Client: The target is Protein S100-G-like from Acipenseroidei: MSGLQPLEKNLLEIIALFNRYAKKEGHTKTLSKREASELISKELPNFMGKCDPKNVPDLDGDGEMTFEEFTVMILTVANAFNEMINSY

The starting binder is a nanobody, numbered sequentially along its chain: DVQLVESGGGVVQPGGSLRLSCVASGYTFSGAPVGWYRQAPGKEREKVAHIFSNAIRLYADSAKGRFTISRDESKNTVYLQMNSLRPEDTAAYYCRAQDVLKGEDYWGQGTLVTVSS

This is the structural model for those sequences.
Amino acid sequence: MSGLQPLEKNLLEIIALFNRYAKKEGHTKTLSKREASELISKELPNFMGKCDPKNVPDLDGDGEMTFEEFTVMILTVANAFNEMINSY
Amino acid sequence: DVQLVESGGGVVQPGGSLRLSCVASGYTFSGAPVGWYRQAPGKEREKVAHIFSNAIRLYADSAKGRFTISRDESKNTVYLQMNSLRPEDTAAYYCRAQDVLKGEDYWGQGTLVTVSS
């Protein structure tokens, strides 16, 4: 923890966050739509509000989100908000 | 399908006030970033204000101190309160909602605001 730069800490927190939600049900290395919607609702309430599981992206249609898909979603959210904020 | 309908525009004298409403129908509007934009004749559409879910409100310099954006989640509605209106505020005003996860934009048809003596 000490000696890590802020970005390194943020990345470890993202990893830890994914793993915490992925252990609740289903496969331990993926998020179900329910786990993903819970993560979004609890961890991004000011950006995303409440998220219904049916609104969670499902890129390959199997109802599960890998860590790779999770990182794409997080960066998609960050990019959208960056564009909105910087346009002012 | 999400459908946005603006209302509350009209003709008002300088210094007057108007309150615009944007009502969403279809899927629940909650959590989406919502913005107000305007376009005067012969000009490009420009941002006026944005509200994110619950906490963050952003205003263009031309709107700061005069306009207030707000959200009533129970009515699936976003408002723009416009005070101290000036002739240069004359424009068509549009509501925009973004579905960030799907990457989709929704626009209303607009409501006209005319500020003239």

Where does it sit?

Consultant: On a largely helical, hydrophobic site around target N46, F47, M48 and the stretch from M73 to Y88. All structures and binding effects here are computed estimates that only experiments could confirm. The best design so far serves as each round's template.

Client: Take F52L in CDR2, where phenylalanine rests against target F81, M84 and I85. Is it predicted to enhance affinity, reduce it or be neutral?

Consultant: To enhance it, so it becomes the template. Leucine keeps those partners, and binder H50 and L58 gain target M84 as P33 and Q98 lose it. The smaller hydrophobe may let its neighbors settle closer.

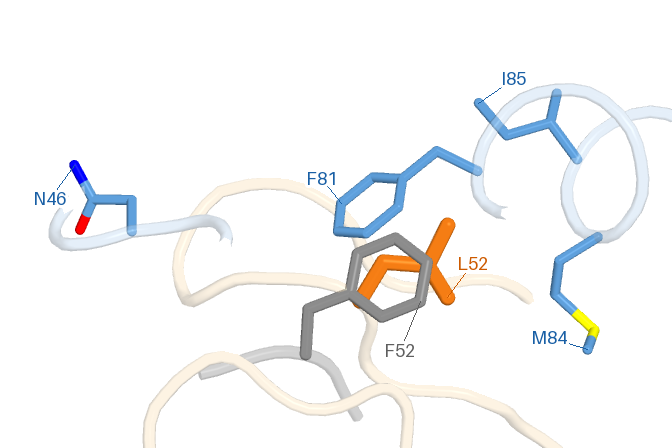
F52L beside target F81, M84 and I85, with the old side chain gray, the new one orange and target residues blue. The close-ups each come from a single predicted structure, whose polar contacts are dashed; a bond that most other predictions lack is treated as absent in the text.

Client: T28, in CDR1, has no steady target contact. Is T28I a stronger or weaker binder than the template?

Consultant: Neither, the prediction is about on par. Isoleucine makes no steady contact either, so threonine stays.

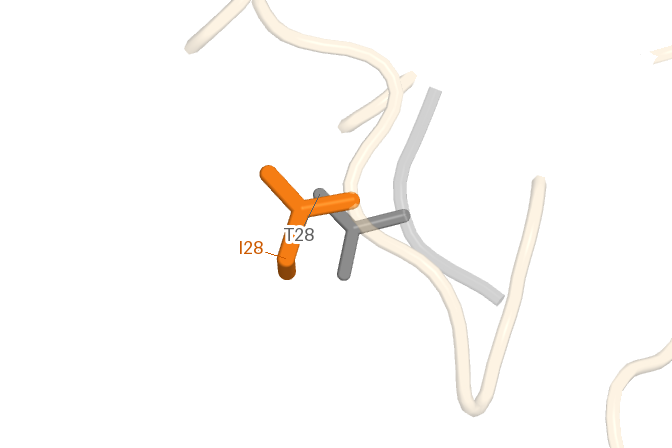
T28I, with no target residue close enough to draw.

Client: A32 in CDR1 grazes target F47, while L58 in CDR2 lies against target M84, I85 and Y88. With A32L and L58V together, should we expect improvement?

Consultant: No, expect a steep decline, with no reliable pose. Leucine might crowd position 32, or valine fall short at 58; the pair can't tell us which.

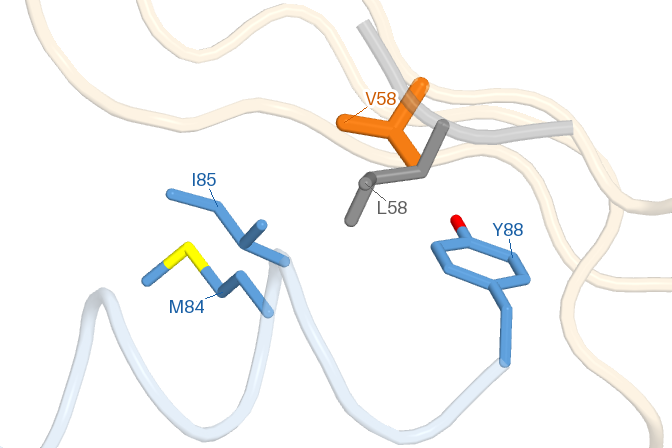
L58V near target M84, I85 and Y88.

Client: H50, in CDR2, touches target M84 and Y88, hydrogen-bonding to Y88 through both side chain and backbone. Does binding survive H50I intact?

Consultant: No, it is predicted to weaken sharply, and the placement becomes uncertain. Isoleucine cannot supply the side-chain hydrogen bond or the flat ring, and either could matter.

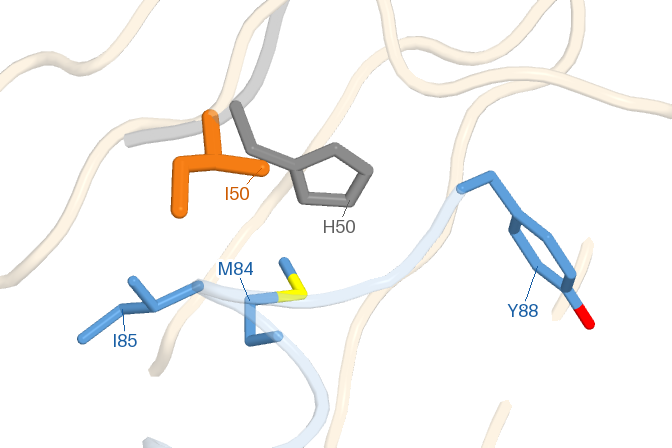
H50I near target M84, I85 and Y88.

Client: S30, in CDR1, brushes target M48, G49 and K50. Is S30T an upgrade or a downgrade?

Consultant: A sideways move in predicted binding. Threonine settles against target G49, apparently too small a gain to matter. The template stands.

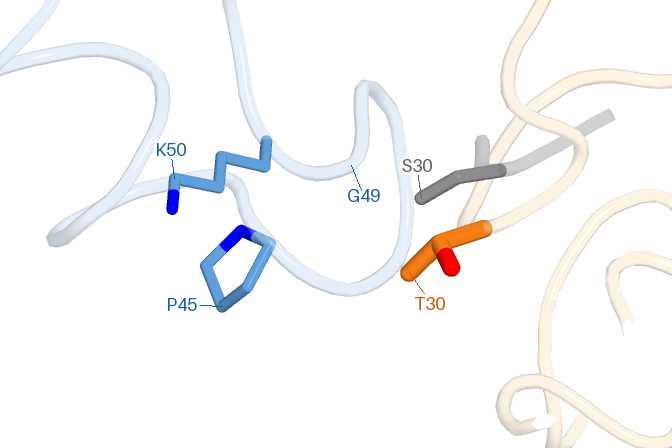
S30T near target P45, G49 and K50.

Client: How would you classify L58K, replacing the leucine against target M84, I85 and Y88?

Consultant: Strongly affinity-reducing in the prediction, with no dependable pose. A charge is probably costly to bury among those side chains.

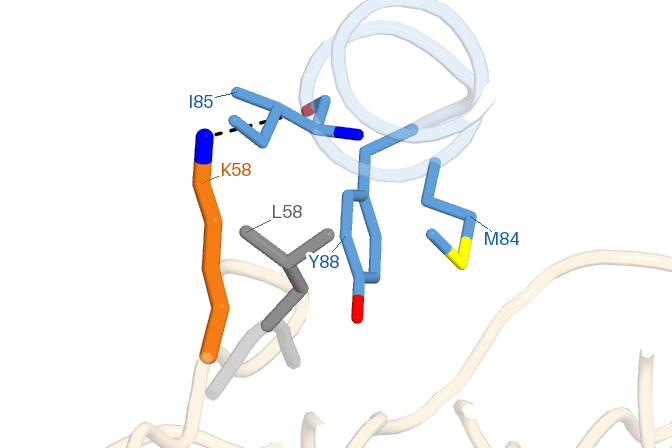
L58K near target M84, I85 and Y88.

Client: L101, in CDR3, contacts target M48, P57 and M73. Is L101R stronger or weaker?

Consultant: Weaker, as modelled. Arginine keeps target M48 and P57 but trades M73 for C51. Its long stem can still pack, but the charged tip likely suits this nonpolar patch poorly.

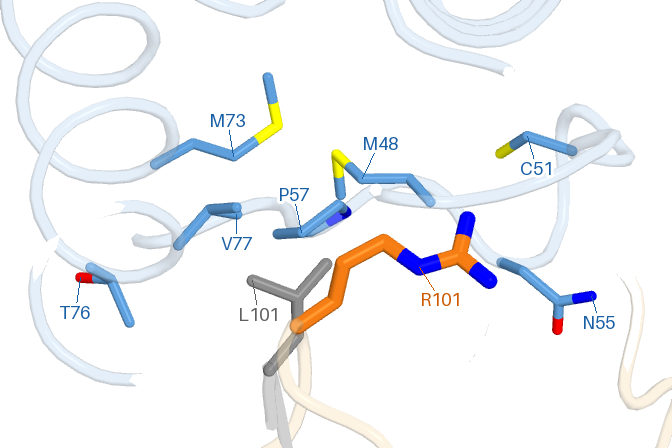
L101R among target M48, C51, P57 and M73.

Client: S53, in CDR2, leans on target N46. Should we expect S53T to help?

Consultant: No, expect no meaningful change. Threonine adds target F47, and binder V100 and K102 pick up target V77 and N55. Extra contacts don't always pay, and serine stays.

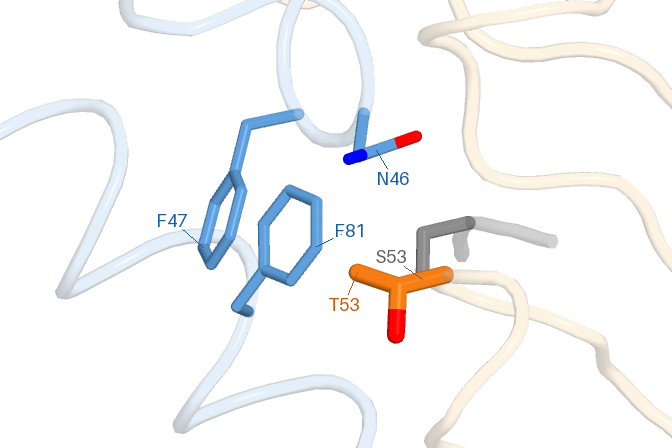
S53T near target N46, F47 and F81.

Client: Does binding survive L101D, which replaces the leucine on target M48, P57 and M73?

Consultant: No, it is predicted to weaken, and the pose is unresolved. Both charges now fare worse than leucine, suggesting a preference for nonpolar packing here.

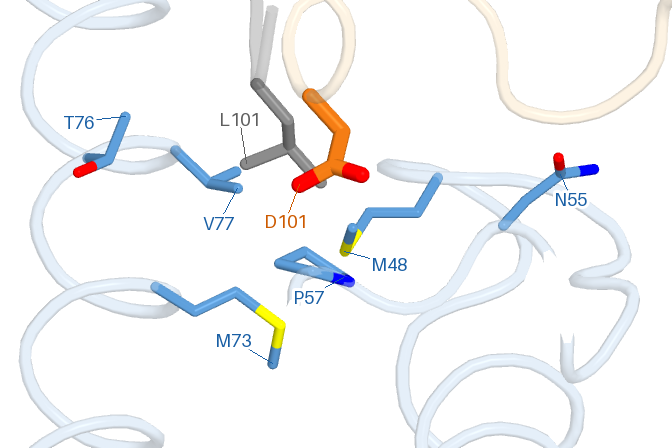
L101D near target M48, P57 and M73.

Client: S30 only skims target M48, G49 and K50, and A55 in CDR2 has no steady contact. Is S30W with A55I an upgrade or a downgrade?

Consultant: A predicted upgrade, and both enter the template. W30 lies on target G49, I55 reaches target N46 and F47, and binder G31 gains a backbone hydrogen bond with target M48, though L101 loses M48. Larger hydrophobes plausibly cover unused surface, but neither substitution can be credited alone.

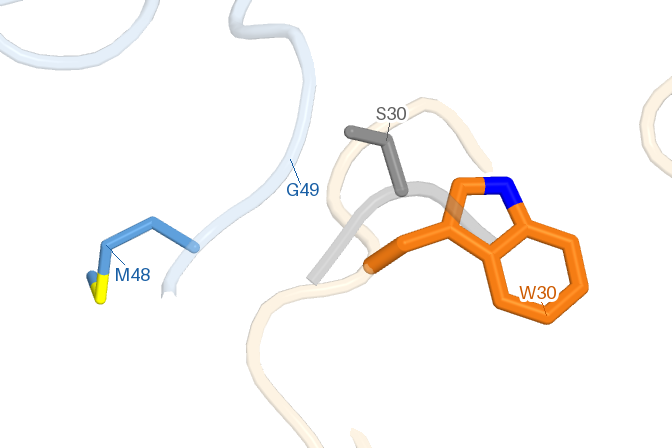
S30W near target M48 and G49, with the old binder laid onto the new pose.

Client: H50 touches target M84 and hydrogen-bonds to Y88; L52 contacts target F81, M84 and I85. How would you classify H50N with L52T?

Consultant: As greatly reducing predicted affinity. The pose shifts, N50 lacks the hydrogen bonds to target Y88, and T52 loses target I85 while bonding to the target's N46 backbone. That bond seemingly cannot offset the losses, though either substitution could be responsible.

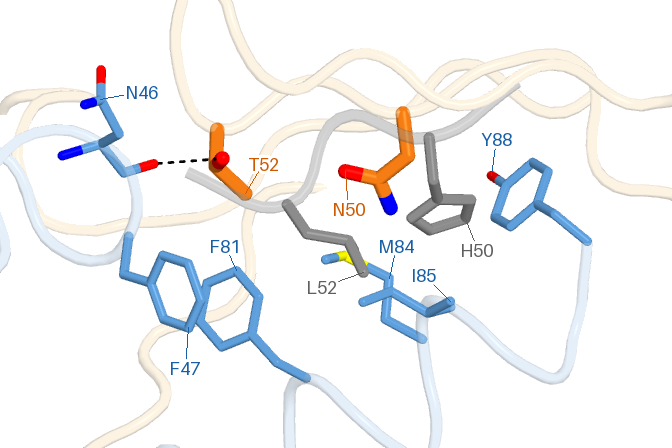
L52T and H50N near target N46, F81, M84, I85 and Y88.

Client: With L58 still against target M84, I85 and Y88, is L58Y stronger or weaker?

Consultant: Far weaker by prediction, with no convincing placement. The ring may be too bulky for the space leucine fills.

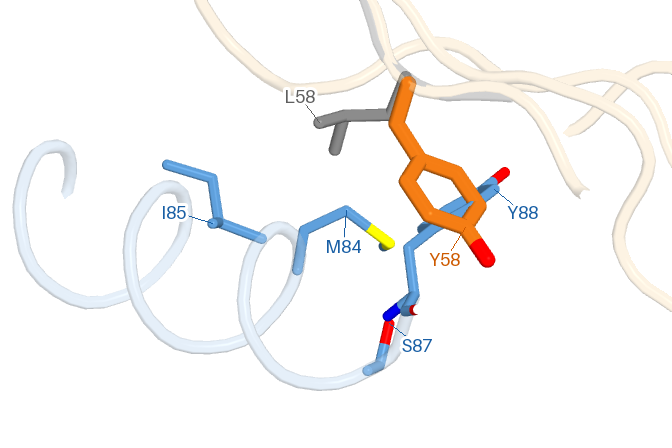
L58Y near target M84, I85 and Y88, with the variant laid onto the earlier design's pose.

Client: Should we expect improvement from L58A, at that same contact?

Consultant: No, expect a large decline, again without a trustworthy pose. Alanine probably leaves a gap. Taken with lysine and tyrosine, this suggests both size and nonpolar character matter.

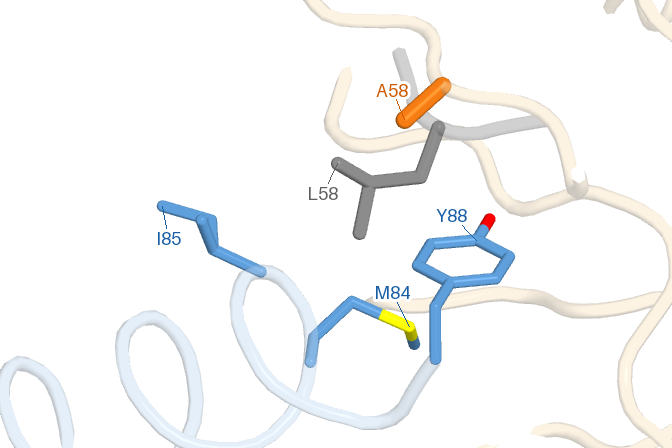
L58A near target M84, I85 and Y88.

Client: L52 nestles among target F81, M84 and I85. Does binding survive L52H intact?

Consultant: No, modelled binding drops sharply and no clear pose emerges. Phenylalanine is accommodated here, so polarity is a likelier problem than the ring.

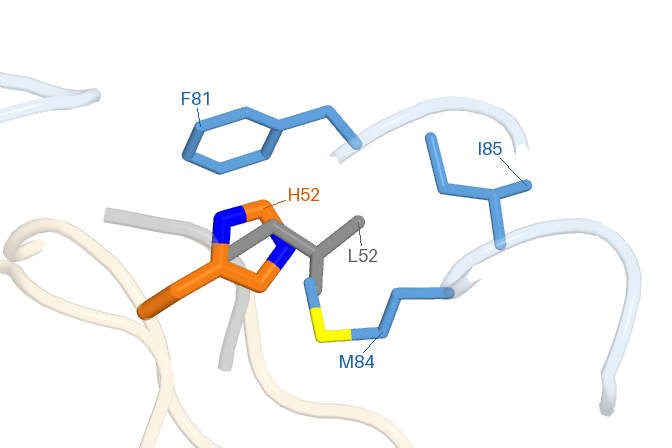
L52H near target F81, M84 and I85.

Client: F29 in CDR1 has no steady contact, while H50 touches target M84 and bonds to Y88. Is F29W with H50F an upgrade or a downgrade?

Consultant: A major predicted downgrade, with the placement in doubt. Phenylalanine keeps a ring but lacks histidine's hydrogen-bonding nitrogens, which fits the other losses at 50. However, W29 could also disturb its own loop.

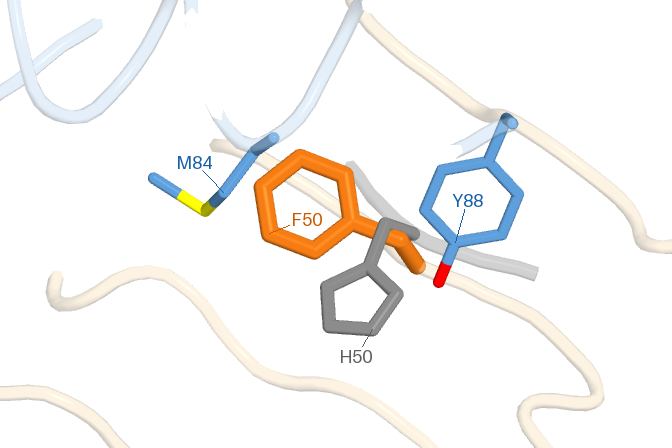
H50F near target M84 and Y88.

Client: In the current template, S53 hydrogen-bonds to the backbone of target N46 and F47 and touches F47 and F81. How would you classify S53G?

Consultant: Affinity-enhancing, by prediction, so it is kept. Glycine makes only faint contact with those residues, while binder N54 gains target N46 and W30 gains target N55. The contacts don't fully explain the gain; glycine may allow a loop shape that serine and threonine resist.

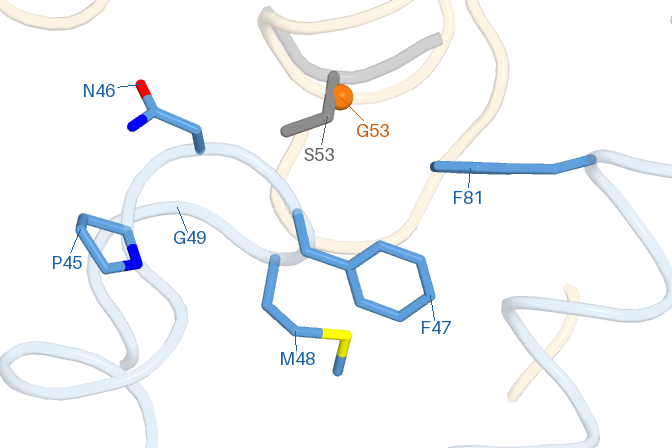
S53G near target N46, F47 and F81.

Client: Which design is best overall?

Consultant: The one carrying S30W, F52L, S53G and A55I, predicted to bind far better than the start, with a confidently modelled interface: DVQLVESGGGVVQPGGSLRLSCVASGYTFWGAPVGWYRQAPGKEREKVAHILGNIIRLYADSAKGRFTISRDESKNTVYLQMNSLRPEDTAAYYCRAQDVLKGEDYWGQGTLVTVSS

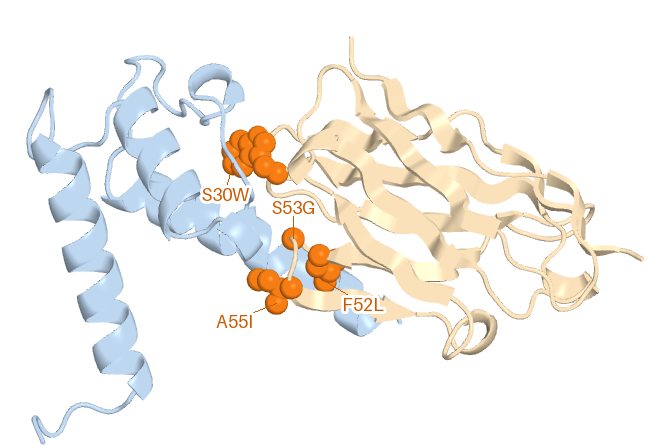
The whole final complex, with the target pale blue, the binder pale orange and side chains that differ from the start as orange spheres.

Client: What does this target want from a binder?

Consultant: The predictions favor leucines at binder 52 and 58 over the target patch of F81, M84, I85 and Y88, with H50 hydrogen-bonding to Y88. In CDR3, they favor nonpolar L101 against target P57 and M73, beside V100. Along target N46 to G49, they favor W30 and I55 as a pair, with glycine at 53. They argue against charge at 58 or 101, polar residues at 52, a much smaller or larger side chain at 58, and replacing H50.